The target is an FMN-binding domain protein from Ilyobacter.

Target sequence: MKKILIGIFVISSLAFGKLQDGKYYVEAEKAEWGWKPFTYMVVKNSEIIEVKHDRKNKKGEIATKDKKYNQSMAKKQGIGIKDAVSKLERDFMKSKDIEEIDSIAGATSTSKEFKAMMRYLVHKAEKGQSGQYKIPNKELK

Starting nanobody, numbered sequentially along the chain: QVQLQESGGGLVQAGGSLRLSCAASGNSISDLYVGWYRQAPGKEREFVAAINRDGSTYYADSVKGRFTISRDNAKNTVYLQMNSLKPEDTAVYYCASLLTGYWGQGTQVTVSS

Here is the predicted structure of the unmutated complex.
């Protein structure tokens, strides 16, 4: 009583979703009100093992770590960038499918930026084109 | 699926008070980041108040000191206590689960002069 079941399942899993190993980075071409969104993604063994989305200013300060940025955003929109980004990143790492990620109420711009940048980086990884990129701000809206 | 239902809206004289409720189902309110937003006719929806999972609260400058957001985990409900109401507070008030993107259907608040 012997069966060769393993080979069949392995073949079907190899047919799709092949991402090339590497580091992939994108940022907006222009800052808006002093802050520029960026995203990086790391692929290892054809799996996405790290995603980070944030905003930076020209001093190199990071929005998710800036107390004043987070409090100001929360007072205007109900939620700060740290909480919004943490949720988006966690949800993406769970599903690995950017189209299944719900936007964050009160953080629509952050959600749109994240999704657009992740679509861009996944596309680059499918082509093995690791590196650093810039994307026009209109593509993030 | 999270579902949110607002209640407690109505007509009130300027200077009066109302308490809005946002009852959650499909999830524990203690696991939600809940916000209140309002929309007056011809205006964009604007932030009012929010309560994070850890109990941290945030208020728009226009309501700070007059409105209080709170949470009752036993009743699975978030409240917005609105005091010293002004005609400018007239709007449809919505609650939202911020991290899941679900919105209630809204409750009308009308403040007459």
């Amino acid at each position: 009583m012997k069966k060769i079941l393993i080979g069949i399942f392995v073949i079907s899993s190899l047919a799709f979703g092949k991402l090339q190993d590497g580091k992939y980075y994108v940022e907006a071409e222009k800052a808006e009100w002093g802050w520029k969104p960026f995203t990086y993604m790391v692929v290892k063994n054809s799996e996405i093992i790290e995603v980070k989305h944030d905003r930076k200013n020209k001093k190199g300060e990071i929005a998710t770590k800036d107390k004043k940025y987070n409090q100001s955003m929360a007072k205007k929109q109900g939620i700060g960038i740290k909480d919004a980004v943490s949720k988006l990143e966690r949800d993406f790492m769970k599903s690995k499918d950017i189209e299944e990620i719900d936007s964050i109420a009160g953080a629509t711009s952050t959600s749109k930026e994240f999704k657009a940048m992740m679509r861009y980086l996944v596309h680059k990884a499918e082509k093995g084109q690791s590196g650093q990129y810039k994307i026009p701000n209109k593509e993030l809206k | 699926q999270v579902q949110l239902q607002e209640s407690g809206g109505g007509l009130v004289q300027a200077g009066g008070s109302l308490r809005l409720s946002c009852a959650a189902s499909g999830n524990s309110i203690s696991d939600l980041y809940v916000g209140w937003y309002r929309q007056a006719p011809g205006k964009e929806r604007e932030f009012v108040a929010a309560i994070n999972r850890d109990g941290s609260t945030y208020y728009a400058d226009s309501v700070k000191g007059r409105f209080t957001i709170s949470r009752d985990n036993a009743k699975n409900t978030v409240y917005l206590q609105m005091n010293s109401l002004k005609p400018e507070d007239t709007a449809v008030y919505y609650c939202a689960s911020l991290l899941t993107g679900y919105w209630g259907q809204g409750t009308q608040v009308t403040v007459s002069s």

All structures and outcomes here are computed predictions, with no measured affinities behind them.

Problem: The binder's Y33, in CDR1, hydrogen bonds to the backbone of target G78 and rests against G78, I79 and D83. What happens when Y33F removes its hydroxyl?

Solution: The edit is predicted to be strongly deleterious, so the starting design remains the incumbent, the best so far. No reliable bound arrangement emerges. Since phenylalanine keeps the ring, the missing hydrogen bond is the likely cause.

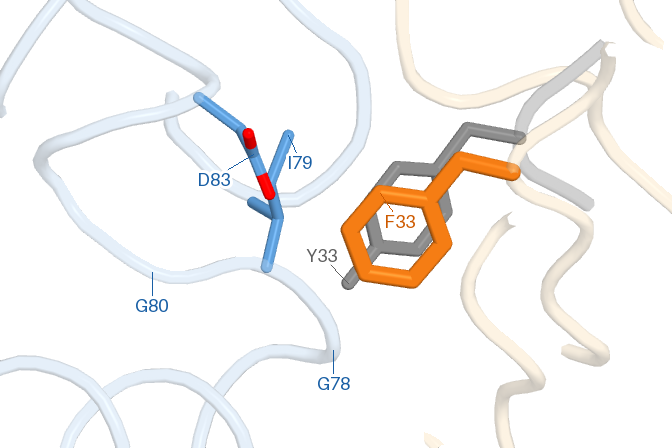
Y33F beside target G78, I79 and D83, with the old side chain gray, the new one orange and target residues blue. In every panel, a dashed line is a polar contact in that particular model; the description keeps to bonds found in a majority of the models.

Problem: In CDR3, binder L98 touches target G78, I79 and A105, and shares a backbone hydrogen bond with A105. How does L98I fare?

Solution: It is predicted to be beneficial and joins the incumbent. I98 keeps the hydrogen bond and its contacts with I79 and A105, but leaves G78. Binder Y33 and A50 also stop packing against G78, and binder L99 against I79. These losses do not explain the improvement.

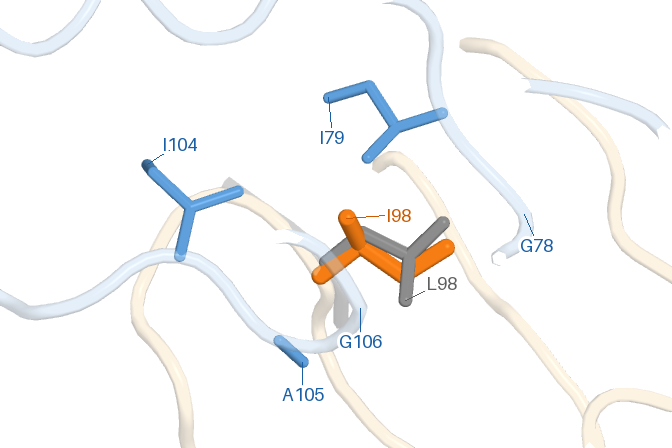
L98I with target G78, I79, I104 and A105.

Problem: Binder I98 now meets target I79 and A105, while T100, also in CDR3, grazes target D102 and S103. What comes of pairing I98L with T100S?

Solution: The pair is predicted to be strongly deleterious and is dropped. L98 keeps both packing partners but lacks the backbone bond to A105, and S100 makes no lasting contact. Binder Y33 regains its packing with target G78, and binder L99 shifts from target K87 to D83. The lost bond may matter, though neither edit can be blamed alone.

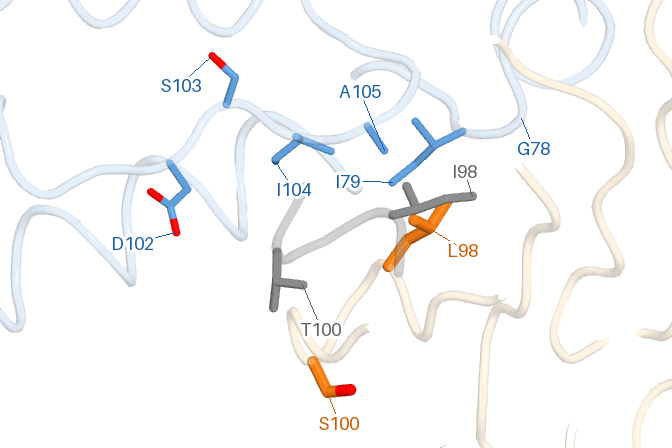
I98L and T100S with target I79, D102, S103 and A105.

Problem: Binder Y33 bonds to target G78 and touches I79, and Y58 in CDR2 lies against target A74. What do Y33R and Y58I do together?

Solution: A strongly deleterious effect is predicted, and both tyrosines stay. The variant cannot be placed on the target with confidence. Losing the Y33 hydroxyl could be enough, as Y33F suggests, but the share due to Y58I is unknown.

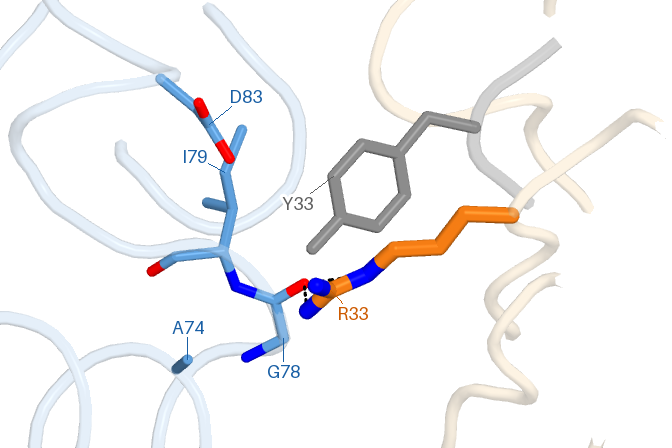
Y33R with target A74, G78, I79 and D83.

Problem: In the binder's CDR3, S97 brushes target A105, while L99 leans on target K87 and hydrogen bonds to it through its own backbone. How does S97L with L99N turn out?

Solution: The incumbent stands, as the combination is predicted to be strongly deleterious. There is no dependable complex to inspect. A larger residue at 97 might crowd the loop, or a polar one at 99 might give up useful hydrophobic packing.

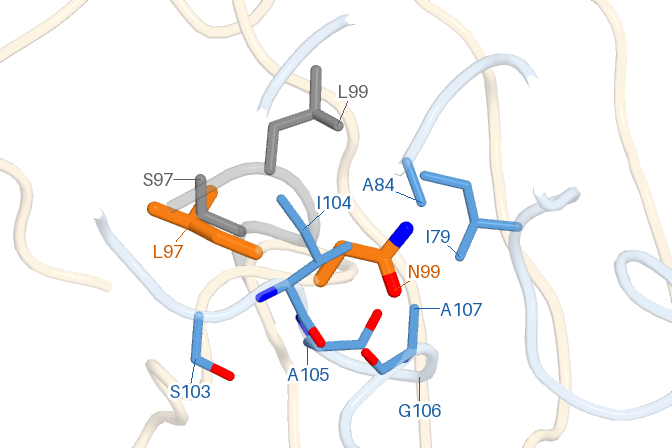
S97L and L99N laid onto the earlier design's pose, with target I79, I104 and A105.

Problem: Binder I98 sits against target I79 and A105, with its backbone bonded to A105. What is the effect of I98Y?

Solution: Tyrosine is predicted to be strongly deleterious here, and I98 is kept. No convincing binding mode appears. The space beside the paired backbones probably suits a compact aliphatic group better than a long, rigid ring.

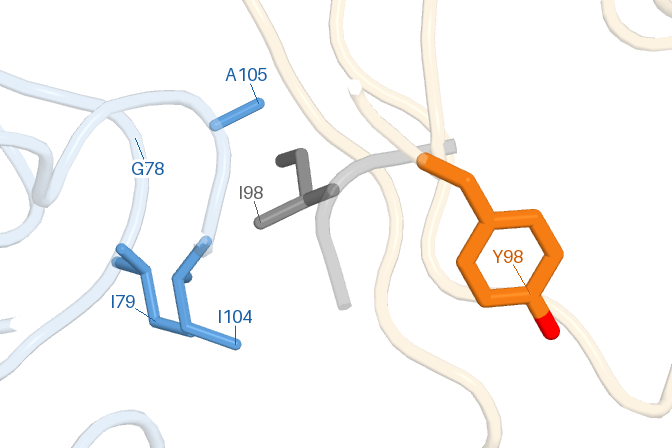
I98Y laid onto the earlier design's pose, with target G78, I79, I104 and A105.

Problem: Binder T100 only skims target D102 and S103. What does the positive charge of T100K do near that aspartate?

Solution: The edit is predicted to be deleterious and is set aside. K100 still only skims the same residues, with no salt bridge, and binder Y58 loses contact with target A74. A flexible lysine at the rim may simply stay in water, since a nearby opposite charge does not guarantee pairing.

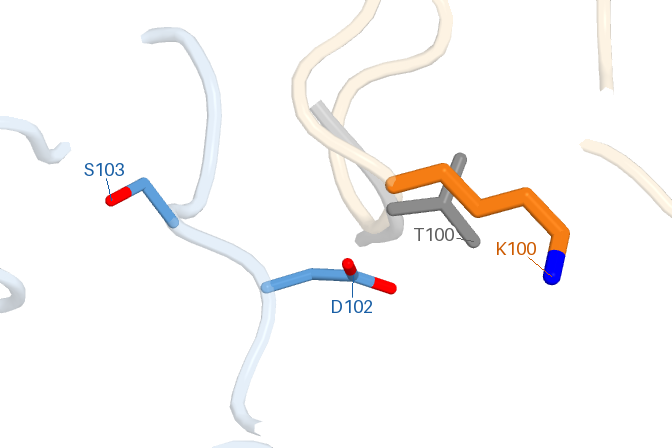
T100K with target D102 and S103.

Problem: Binder L99 contacts target K87 through packing and a backbone hydrogen bond, and G101 in CDR3 lightly touches target S103 and A105. What follows from L99F plus G101N?

Solution: Together they are predicted to be beneficial, and both enter the incumbent. F99 loses the hydrogen bond but reaches target I79 as well as K87, while N101 settles against S103. The ring plausibly bridges the isoleucine and the lysine's hydrocarbon stem, although this trial cannot divide the credit.

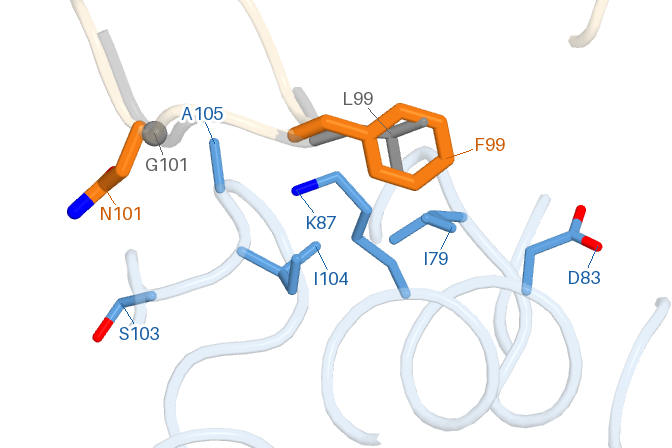
L99F and G101N with target I79, K87, S103 and A105.

Problem: Between those new residues, binder T100 remains in glancing contact with target D102 and S103. How does T100N compare?

Solution: It is predicted to be strongly deleterious, leaving the incumbent unchanged. N100 makes the same faint contacts, and binder F99 even gains one with target I104. Nothing in these contacts accounts for the drop.

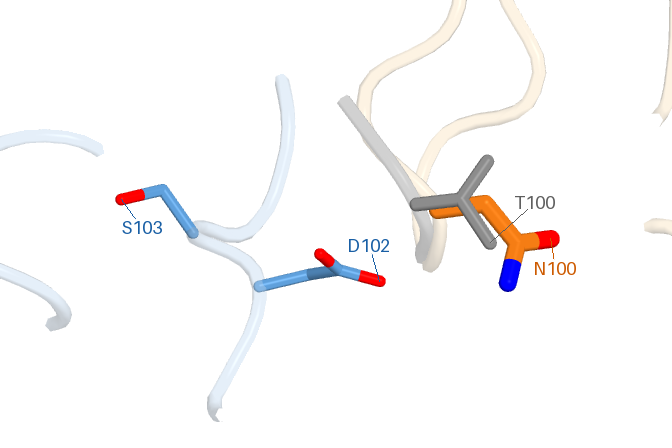
T100N with target D102 and S103.

Problem: Binder N101 rests on target S103. What happens if N101G restores the glycine while F99 stays?

Solution: The reversal is predicted to be strongly deleterious, so N101 is retained. G101 forms a backbone hydrogen bond with S103. Elsewhere, binder Y58 leaves target A74, and binder R53 moves away from the like charge of target R90. A new bond and less repulsion sound helpful, yet this single edit shows that asparagine is favored alongside F99, perhaps for its packing or because glycine loosens the loop.

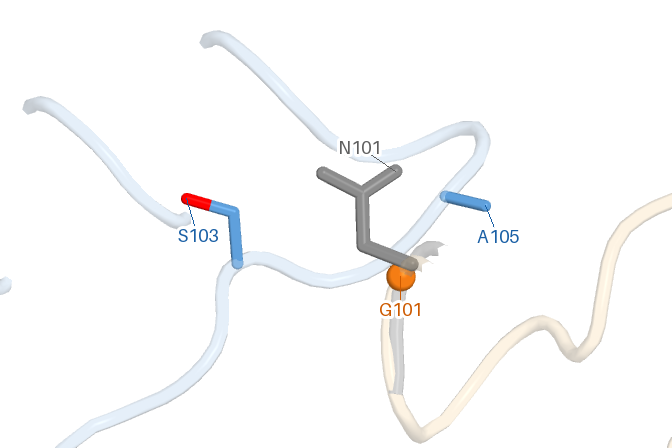
N101G with target S103 and A105.

Problem: The ring of binder F99 spans target I79 and K87. What does trimming it to a methyl group with F99A do?

Solution: The prediction is strongly deleterious, and F99 stays. The variant finds no trustworthy position on the target, probably because alanine is too short to cover the surface between these residues.

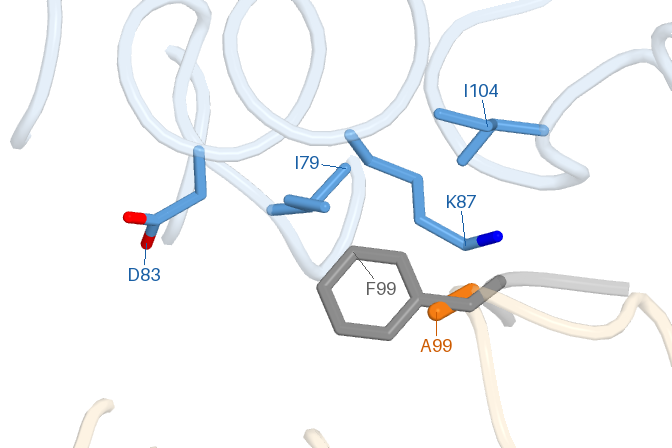
F99A with target I79, D83, K87 and I104.

Problem: Binder Y33 still bonds to the backbone of target G78 and lies against I79. How does the aliphatic replacement Y33L perform?

Solution: Leucine is predicted to be strongly deleterious and is not adopted. The modelled complex is too uncertain to read. Leucine is hydrophobic, but like phenylalanine it has no side-chain group that can bond to G78, which is a likely reason.

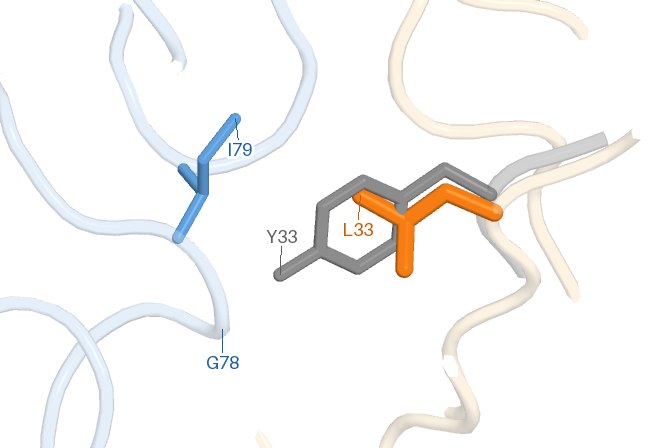
Y33L with target G78 and I79.

Problem: Y33A removes most of the same binder side chain from beside target G78 and I79. What is the result?

Solution: Y33 survives again, with alanine predicted to be strongly deleterious. A33 has no persistent contact with the target, and binder I98 stops packing against target A105. This suggests that the tyrosine also helps keep CDR3 seated.

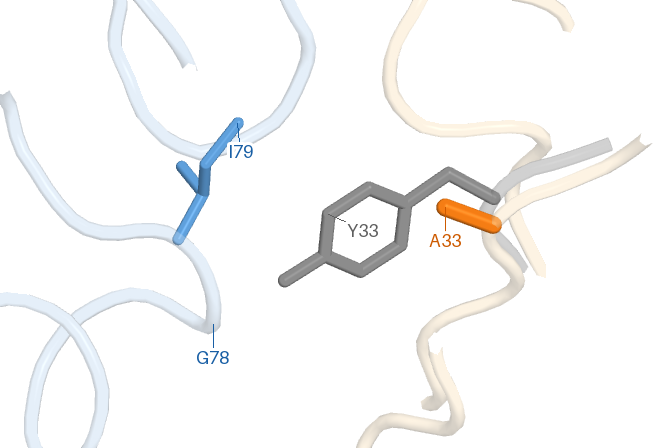
Y33A with target G78 and I79.

Problem: Binder S30, in CDR1, has no stable contact with the target, and T100 just reaches target D102 and S103. What do S30A and T100N yield?

Solution: This pairing is predicted to be strongly deleterious, and neither edit is kept. A30 remains uninvolved and N100 remains marginal, so the contacts offer no explanation. The outcome does match that of T100N alone on this incumbent.

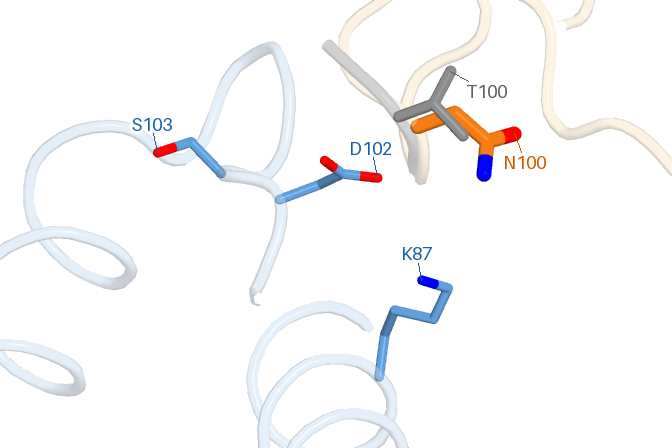
T100N with target K87, D102 and S103.

Problem: Binder Y59, in CDR2, grazes target K75, while F99 covers target I79 and K87. Where do Y59H and F99I lead?

Solution: They are predicted to be strongly deleterious, so the incumbent holds. No well-defined complex results. Isoleucine may lack the ring's reach, in line with F99A, but Y59H could also contribute.

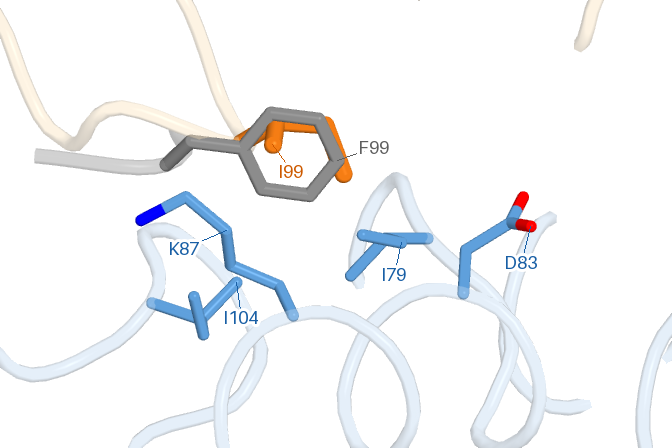
F99I with target I79, D83, K87 and I104.

Problem: Binder F99 presses on target I79 and K87, and T100 brushes target D102 and S103. What about two valines, F99V and T100V?

Solution: The double edit is predicted to be strongly deleterious and is discarded. Its placement on the target is unresolved. Too little bulk at 99 is again plausible, though its effect cannot be separated from the loss of the hydroxyl at 100.

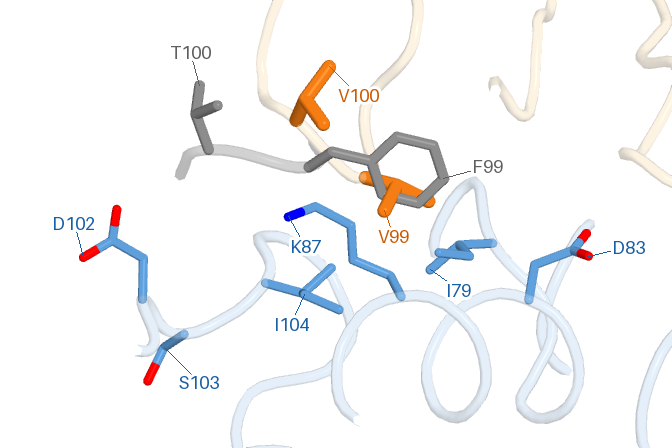
F99V and T100V with target I79, K87, D102 and S103.

Problem: Binder I98 touches target I79 and A105 and bonds to the A105 backbone, while T100 skims target D102 and S103. How do I98L and T100N behave together?

Solution: The combination is predicted to be beneficial and becomes the incumbent. L98 keeps the packing and the backbone bond, and N100 grazes only D102. Binder Y33 and A50 regain their packing against target G78, and binder N52 hydrogen bonds to target D83. Because T100N is unfavorable beside I98, its effect depends on context. Leucine, which branches farther from the backbone, may let this version of CDR3 settle so that CDR1 and CDR2 draw closer to the target.

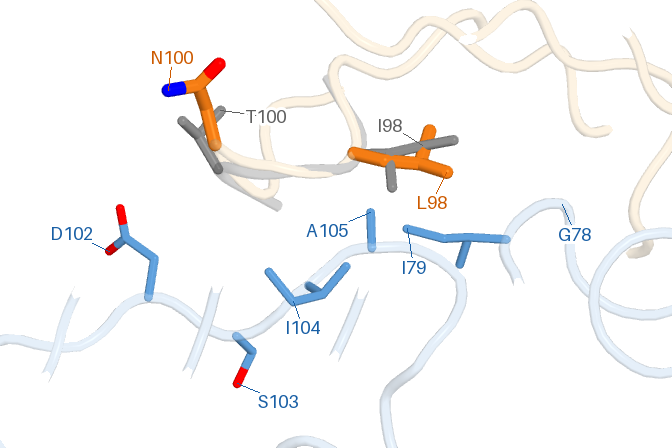
I98L and T100N with target G78, I79, D102 and A105.

Problem: Binder F99 now lies among target I79, K87 and I104. What does the larger ring of F99W bring?

Solution: Tryptophan is predicted to be strongly deleterious, and phenylalanine remains. W99 keeps contact with K87 but loses I79 and I104. The indole is probably too large, or unsuitably shaped, to sit against both isoleucines.

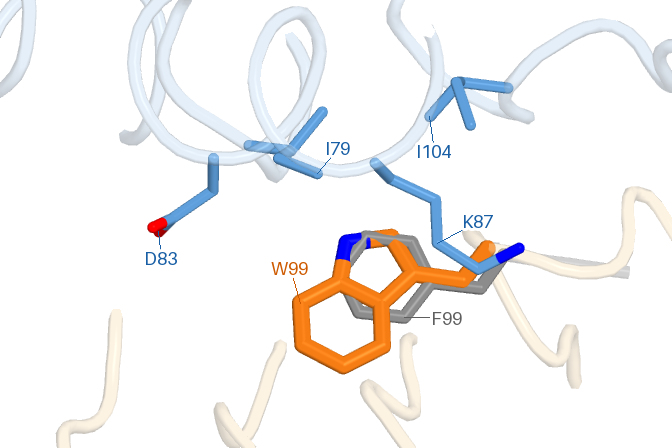
F99W with target I79, D83, K87 and I104.

The best design overall comes from the I98L and T100N trial and is predicted to be far better than the start. With position 98 back to leucine, its net edits are L99F, T100N and G101N.

Final sequence: QVQLQESGGGLVQAGGSLRLSCAASGNSISDLYVGWYRQAPGKEREFVAAINRDGSTYYADSVKGRFTISRDNAKNTVYLQMNSLKPEDTAVYYCASLFNNYWGQGTQVTVSS

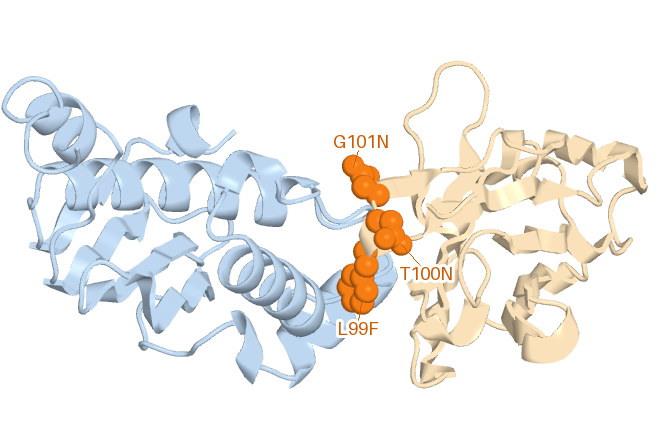
The whole final complex, with the target pale blue, the binder pale orange and the side chains changed by L99F, T100N and G101N as orange spheres.

The predictions favor a binder that hydrogen bonds to the target's backbone at Q77, G78 and A105 and surrounds those bonds with close packing. Binder position 33 calls for tyrosine, whose hydroxyl appears to anchor G78. Position 98 suits leucine or isoleucine with its backbone paired to A105, and the choice between them depends on the rest of CDR3. Phenylalanine is preferred at binder position 99, against target I79, K87 and I104, along with asparagine at 101, against target S103. Position 100 is sensitive despite its scant contact, and asparagine is favored there only in the trial that also brings L98.

Other binder residues support the modelled interface without having been edited individually. From the framework, Y37 bonds to target Q77, F47 covers target K75 through G78, D61 forms a salt bridge with target K75, and W103 meets target A105. From CDR2, A50, N52 and Y58 engage target G78, D83 and A74, respectively.

The predictions argue against replacing binder Y33, putting tyrosine at 98, moving to small residues or tryptophan at 99, adding lysine at 100, or returning to glycine at 101 alongside F99. They also favor judging neighboring CDR3 edits together, since an edit that hurts alone can belong to a better combination.